A lone tyrosine sits on a loop at the edge of this site, beside a helix bearing leucines and arginines. The site belongs to the fructose transporter subunit IIA of the Bacillota phosphotransferase system, and the binder is a helical miniprotein of 93 residues. All structures and outcomes here are computed, so experiments could tell a different story.

Target sequence: MSKIINENLIKLNLEADTREEVICELAKLIHSEGRLVSYQDYINEVFDREKKTSTGIGLGIAIPHGKCSAVKTPAVAFGRKKEGIKWDSMDGEPVKIVFLLAVPSDGESCNEHLRILAAISRRLLYEDFIEKLNTIESEKEIVELLQSVI

Starting binder: LHEIRRGFERIFRKLEEGDPEASPDIILELLKILFRAQRIRKEKNSENVRQELKQLARDFIRELEQLAKRSSPEIALAIKYLIMMLEDFLDAN

Predicted starting complex, target first:
């Protein structure tokens, strides 16, 4: 079974300072994992989706995503930046936690995208989960947490 | 309070099972609604939180009704349960 998230898809100390650079930084992890046929096509789709409405959902969390033919296999990259990133969030707060989703565009992958996002969202109902995302310092521990969800 | 969280959880469980008519945007809109309520509770004393939650409940019902129109029948029903819980909150206060 292909793992949607693993330790190569985690960046606990994002280097980028802007929304677009963060998306690029995380997308490089996905590309290095062999999940993308075309890095640039994927990035363009994520940027196009973000322009329609911000994926900054509040409480320091953003979930940028792209569904396109440039994605070969599904992946989730997790990034954290304690300083915060301006993301045009719903609540006006900077984003510190970013989930970047990559999903193929074919029909069966449509349900996979919805499943992944819904599974993460059910855990976001609980403040202790959000606190763990902000405070865990071990990449392995973050992977174990997220793999138990996805 | 806890019933509203259960309402969101029901919607997300149904979406997790798959819905060929559903878009990820529905999940993001639902989360945005949820997080607005949680942020206000954290930032205000209990009296102000109650009054602001009542106003937000009215706004949330409007937003949820629009989302239900764009949803499959199964998801629309789950959203309707959440709307009923918000209406009960408004009627009790």
């Amino acid at each position: 079974m292909s793992k949607i998230i693993n330790e190569n898809l985690i960046k606990l100390n994002l280097e980028a300072d802007t929304r677009e650079e963060v998306i690029c930084e995380l997308a490089k992890l996905i590309h290095s994992e062999g999940r993308l046929v075309s890095y640039q096509d994927y990035i363009n789709e994520v940027f196009d989706r973000e322009k329609k409405t911000s994926t900054g959902i509040g409480l320091g969390i953003a979930i940028p995503h792209g569904k396109c033919s440039a994605v070969k296999t599904p992946a989730v990259a997790f990034g954290r930046k304690k300083e915060g990133i301006k993301w045009d969030s719903m609540d006006g707060e900077p984003v510190k936690i970013v989930f970047l989703l990559a999903v193929p565009s074919d029909g069966e992958s449509c349900n996979e995208h919805l499943r992944i996002l819904a599974a993460i969202s059910r855990r976001l109902l609980y403040e202790d989960f959000i606190e763990k995302l902000n405070t865990i310092e071990s990449e392995k521990e973050i992977v174990e947490l997220l793999q138990s969800v996805i | 309070l806890h019933e509203i969280r259960r309402g969101f959880e029901r919607i997300f469980r149904k979406l997790e099972e798959g819905d060929p008519e559903a878009s990820p945007d529905i999940i993001l809109e639902l989360l945005k609604i949820l997080f607005r309520a949680q942020r206000i509770r954290k930032e205000k004393n209990s009296e102000n939180v109650r009054q602001e939650l009542k106003q937000l409940a009215r706004d949330f019902i409007r937003e949820l009704e629009q989302l239900a129109k764009r949803s499959s029948p199964e998801i629309a029903l789950a959203i309707k349960y959440l709307i009923m819980m918000l209406e009960d909150f408004l009627d009790a206060n």

The starting design meets the target through its first two helices and the loop between them. Each mutant is built on, and compared with, the best design so far, called the template.

## Mutant 1: L34F

Q: Is the L34F mutant a weaker or stronger partner for the target?

A: Stronger, the prediction suggests, and it becomes the template. On the binder's second helix, the phenylalanine rests against the target's Leu125, as the leucine does. Its broader ring may cover that hydrophobic side chain better in this pose. Nearby, binder Arg5 gains a hydrogen bond to the Leu125 backbone, while binder Glu9 gives up its salt bridge to the target's Arg122 but still touches it.

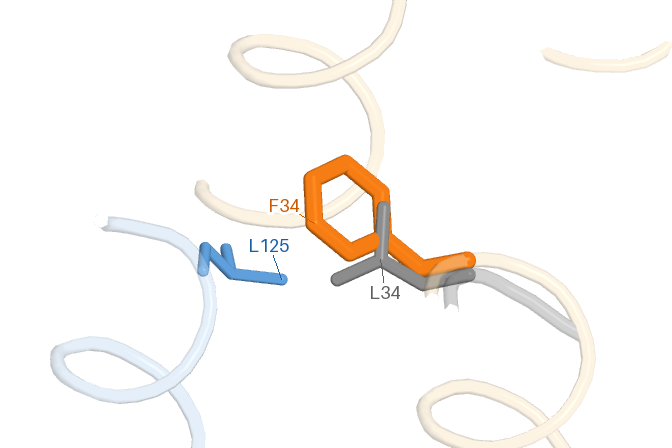
L34F beside the target's Leu125, with the old side chain in gray, the new one in orange and target residues in blue. Throughout, dashed lines are the polar contacts of just the one model drawn; only those that persist from model to model count as bonds in the text.

## Mutant 2: R5S and F12Y

Q: Are R5S and F12Y together favourable for binding?

A: No, they are predicted to be unfavourable, and the template stays. Both lie on the binder's first helix. Ser5 only grazes the target's Leu125, losing the arginine's backbone hydrogen bond and its contact with Tyr126. Tyr12 keeps the phenylalanine's target neighbours, Ser121, Arg122 and Leu125, and adds Ala118. Either the shortened side chain or crowding by the new hydroxyl could be responsible.

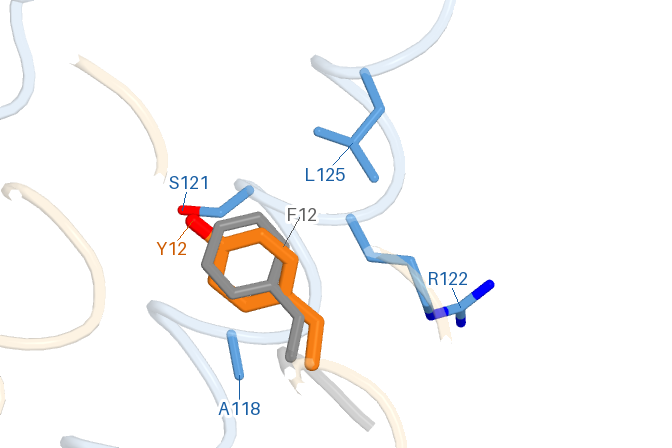
F12Y among the target's Ala118, Ser121, Arg122 and Leu125.

## Mutant 3: L15R and L28K

Q: With L15R and L28K, would the binder hold the target more firmly?

A: No, far less firmly, by prediction, and both changes are dropped. In the template, Leu15 on the first helix meets the target's Leu114, and Leu28 on the second nestles against Thr55, Ile63 and Leu117. The mutant cannot be placed reliably, so its contacts are unknown. Pressing charges against largely hydrophobic surfaces is probably costly, though the blame cannot be divided.

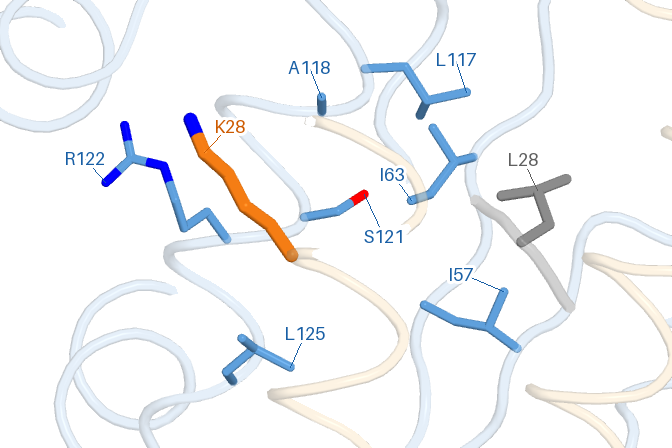
L28K, with the mutant laid onto the template's pose, near the target's Ile57, Ile63 and Leu117.

## Mutant 4: F12W

Q: Does F12W make a weaker or stronger partner?

A: Much weaker, it appears from the model, so Phe12 stays. The tryptophan forms hydrogen bonds to the target's Ser121 and the Ala118 backbone, but loses the phenylalanine's contact with Leu125. Binder Glu9 and Arg13 also lose touch with the target's Arg122. The double ring may be too bulky here, which would fit the setback in the mutant carrying Tyr12. New hydrogen bonds need not make up for disturbed packing.

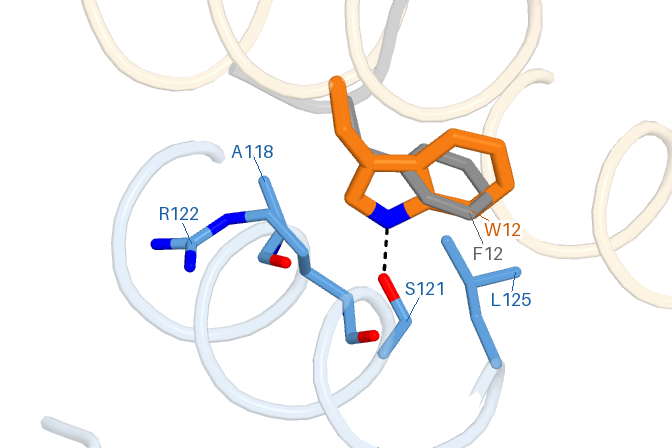
F12W with the target's Ala118, Ser121, Arg122 and Leu125.

## Mutant 5: F34I

Q: Could F34I be a favourable change for binding?

A: No, it is computed to be unfavourable, and the template keeps Phe34. Isoleucine still touches the target's Leu125, and binder Gln38 gains a hydrogen bond to that residue's backbone. However, binder Arg5 loses its own bond there, and Glu9 parts from the target's Tyr126. In this pose, a smaller branched side chain seems to support its neighbours less well than the ring.

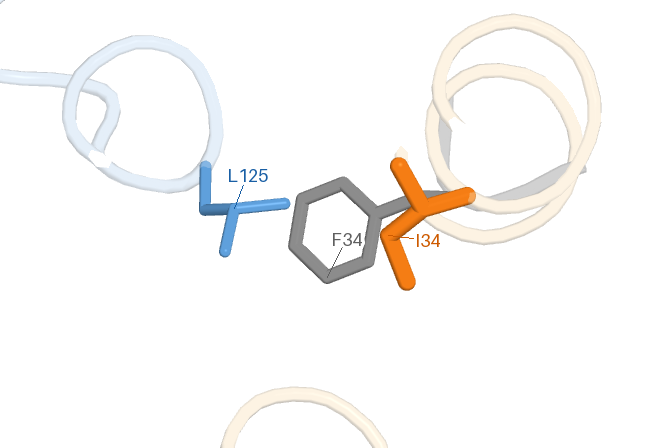
F34I next to the target's Leu125.

## Mutant 6: L15A and R39E

Q: Would L15A with R39E give a firmer hold?

A: No, the predicted hold is about as firm as before, and neither is kept. Ala15 still reaches the target's Leu114, so a large side chain may be unnecessary there. On the binder's second helix, Arg39 forms salt bridges with the target's Asp91 and Glu93, whereas Glu39 merely brushes Asp91. Those bridges may be worth little, as is common for charge pairs exposed to water, unless the two changes offset each other.

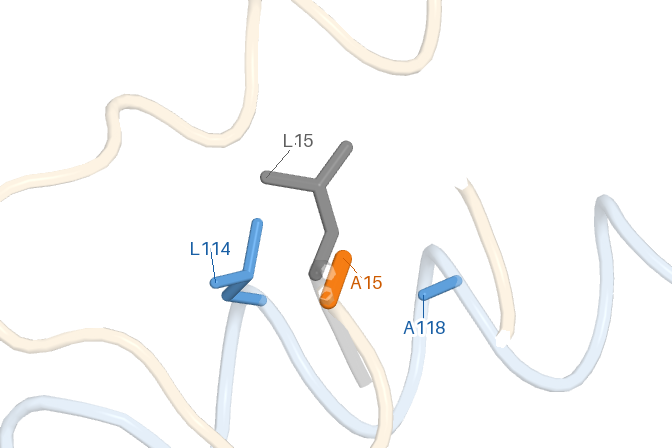
L15A near the target's Leu114 and Ala118.

## Mutant 7: R5V and Q38S

Q: Is the mutant with R5V and Q38S a weaker or stronger partner?

A: Apparently neither, as modelled, and the template stands. Val5 keeps contact with the target's Tyr126 but loses Leu125, including the backbone hydrogen bond. On the binder's second helix, glutamine and serine at position 38 both only skim the target's Glu127. The Arg5 hydrogen bond therefore looks dispensable, and its loss is unlikely to explain the Ile34 result by itself.

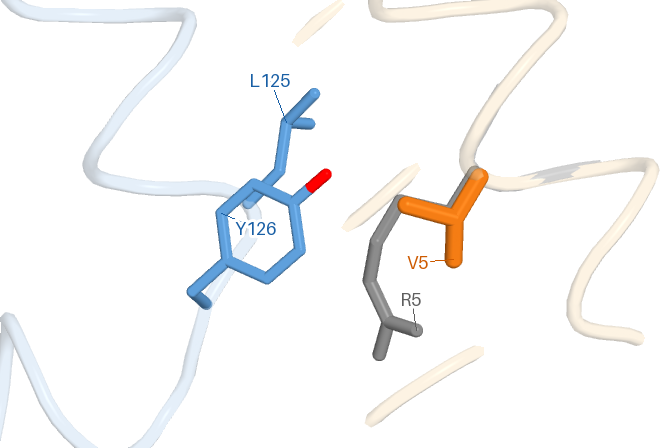
R5V beside the target's Leu125 and Tyr126.

## Mutant 8: R13I

Q: Does R13I count as a favourable change?

A: It is predicted to be neutral, neither favourable nor harmful, and is not adopted. Arg13, on the binder's first helix, lies against the target's Arg122, bringing two positive charges close together. Isoleucine keeps the contact and removes the like charge. Any repulsion may already be softened by water and the binder's nearby glutamates.

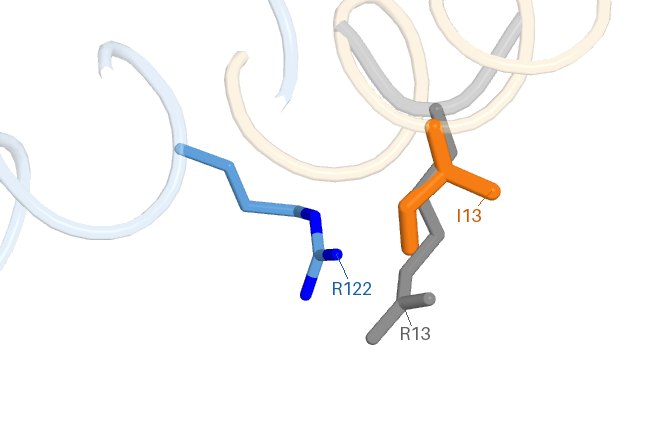
R13I next to the target's Arg122.

## Mutant 9: E16D

Q: Given E16D, would the binder grip more firmly?

A: No, less firmly, according to the prediction, so Glu16 stays. From the first helix, the glutamate forms a salt bridge with the target's Arg122 and lies against Arg115 and Ala119. Aspartate, one carbon shorter, keeps the bridge but loses the other contacts. Reach seems to matter as well as charge, and aspartate is also less comfortable in a helix.

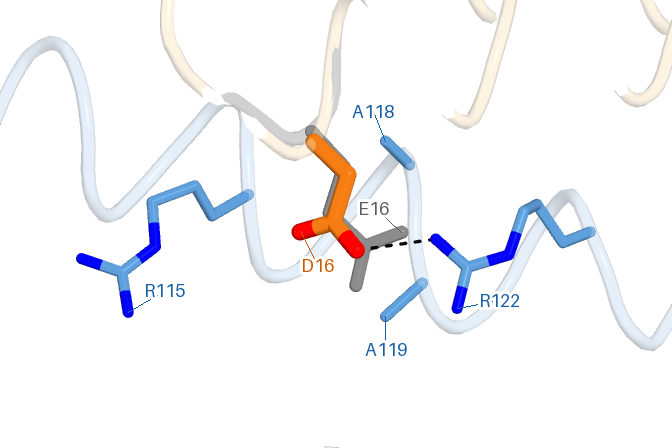
E16D with the target's Arg115, Ala118, Ala119 and Arg122.

## Mutant 10: R5M and E16N

Q: Do R5M and E16N make a weaker or stronger partner?

A: Weaker, the calculation suggests, and both are discarded. Met5, like Val5, keeps the target's Tyr126 and loses Leu125. Asn16 touches Ala119 and hydrogen bonds to the Arg115 backbone, but has no salt bridge to Arg122, which pairs with binder Glu9 instead. The earlier mutants make the shortened residue 16 the likelier cause, though this pair does not isolate it.

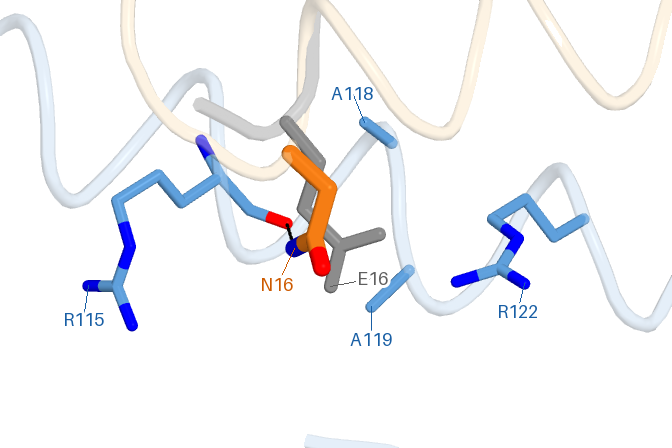
E16N with the target's Arg115, Ala118, Ala119 and Arg122.

## Mutant 11: F34Q

Q: Would you call F34Q favourable for binding?

A: No, the prediction is unfavourable, and the template is unchanged. Glutamine still meets the target's Leu125, as binder Glu9 now does too, while binder Arg5 loses its backbone hydrogen bond. A polar amide is probably a poorer cover for a leucine than an aromatic ring. Every residue tried at position 34 touches Leu125, so contact alone says little about the quality of the fit.

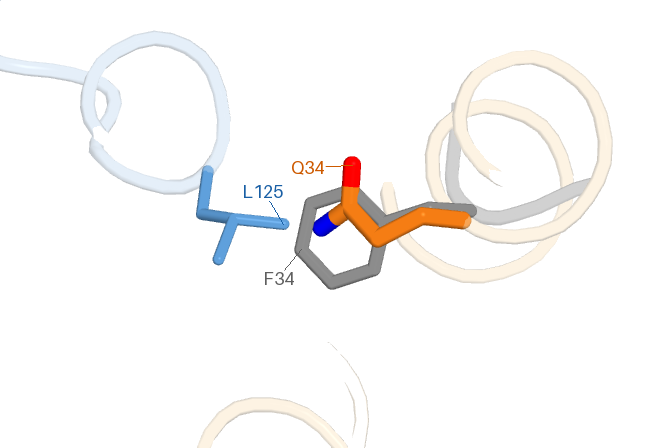
F34Q beside the target's Leu125.

## Mutant 12: A22K

Q: With A22K in place, would the binder hold on more firmly?

A: Yes, more firmly, in the prediction, and this mutant becomes the template. Ala22, at the start of the second helix, touches the target's Leu114, but Lys22 has no lasting target contact and the pose shifts. Binder Ser23 and Pro24 now meet Leu114, binder Glu21 gains a salt bridge to the target's Lys67, and binder Arg5 leaves Leu125 and Tyr126. The benefit seems to come from the new seating, perhaps because lysine fits poorly where the alanine sits.

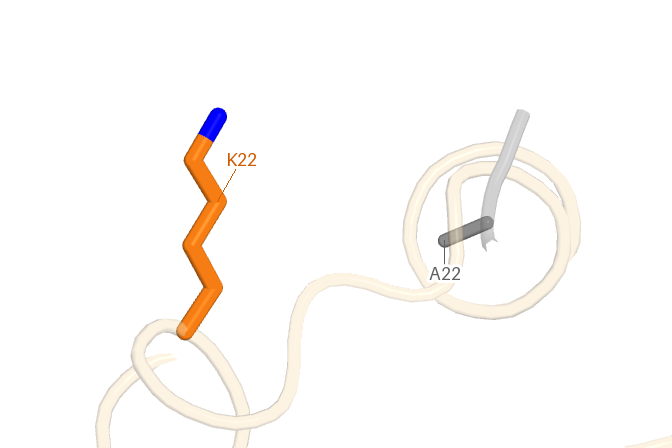
A22K, with the old binder laid onto the new pose and no target residue close enough to be drawn.

## Mutant 13: D91H

Q: Is the binder a weaker or stronger partner with D91H?

A: Apparently neither, by prediction, so the aspartate stays. In the shifted pose, the binder's Asp91, on its fourth helix, hydrogen bonds to the target's Tyr126. Histidine makes only glancing contact with that tyrosine. A bond so near the binder's end may be too exposed or mobile to add much.

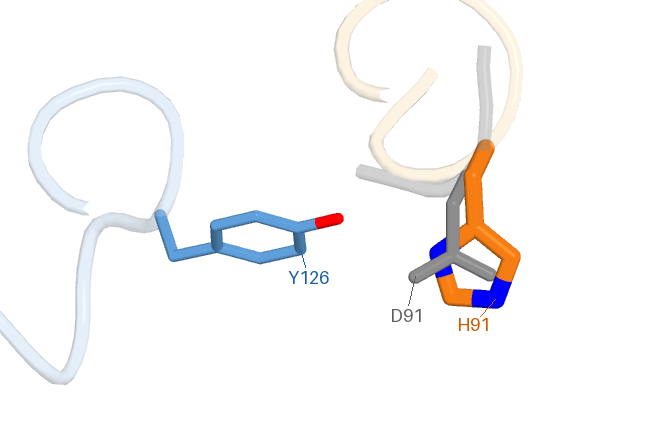
The binder's D91H change beside the target's Tyr126.

## Mutant 14: F34L and L82S

Q: Is the pairing of F34L and L82S favourable for binding?

A: Yes, it is predicted to be favourable, and both enter the template. The restored Leu34 touches the target's Leu125, as the ring does. Position 82, on the fourth helix, has no stable target contact as leucine or serine. Binder Phe35 gains Leu125, binder Asp88 gains a hydrogen bond to the target's Tyr126, and binder Leu31 loses the target's Leu124. The ring's advantage may belong to the earlier pose, or Ser82 may let the helices settle differently. Neither change can be credited alone.

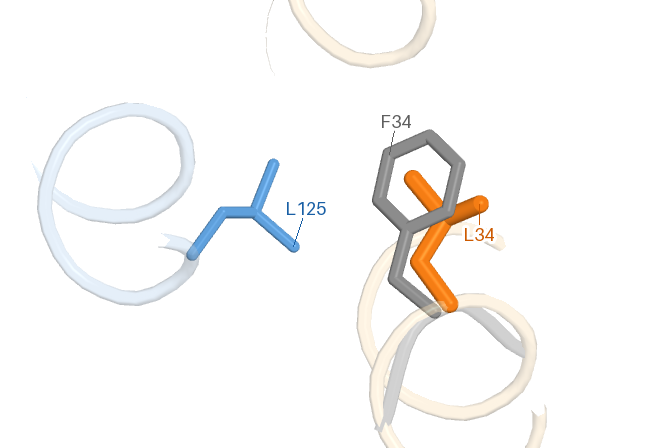
F34L next to the target's Leu125.

## Mutant 15: K32E and K42A

Q: Would K32E and K42A tighten the binder's hold?

A: No, the computed hold is about as firm as before, and the template stays. On the second helix, Lys32 hydrogen bonds to the backbone of the target's Ser54 and lies against Ile57 and Met90, while Lys42 forms a salt bridge with Glu127. Neither replacement keeps a steady target contact. The pose also differs, so the tie does not show that the lysines are idle in the template.

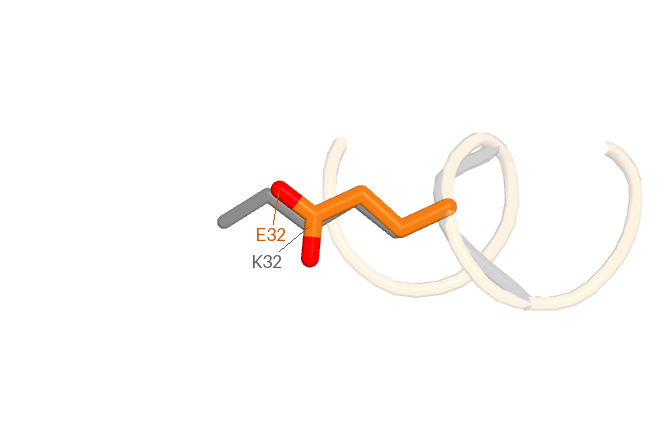
K32E, with the old binder laid onto the new pose and no target residue close enough to be drawn.

## The resulting design

The best design is mutant 14, which differs from the start only by A22K and L82S, since position 34 returns to leucine. It is predicted to bind far better than the start, with a confidently modelled interface formed by its second and fourth helices.

Final binder: LHEIRRGFERIFRKLEEGDPEKSPDIILELLKILFRAQRIRKEKNSENVRQELKQLARDFIRELEQLAKRSSPEIALAIKYSIMMLEDFLDAN

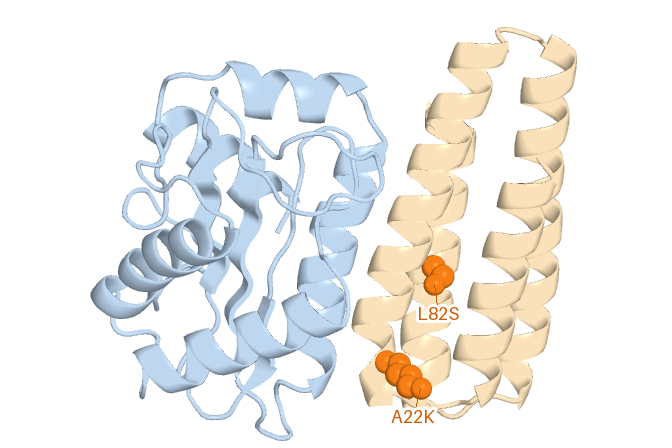
The whole final complex, with the target in pale blue, the binder in pale orange and the side chains that differ from the start as orange spheres.

## What this target wants

The predictions favour a hydrophobic stripe along the binder's second helix. Ile27 and Leu28 cover the target's Leu117, Leu31 and Phe35 meet its Ile57, and Leu31, Leu34 and Phe35 gather around its Leu125. At the borders, binder Asp25 and Lys42 pair with the target's Arg49 and Glu127.

On the fourth helix, binder Leu77, Tyr81, Met84 and Met85 lie along the target helix from Asn111 to Arg122, and the acidic Asp88 engages both Arg122 and Tyr126. These roles are read from the modelled structure, as most of the positions are never varied.

In the earlier pose, the predictions favour phenylalanine at binder positions 12 and 34 and a long acidic side chain at 16. They argue against extra bulk at 12, isoleucine or glutamine at 34, and positive charges placed together at 15 and 28. Individual salt bridges and hydrogen bonds at the rim often seem expendable, while a change that reseats the binder can help without touching the target itself.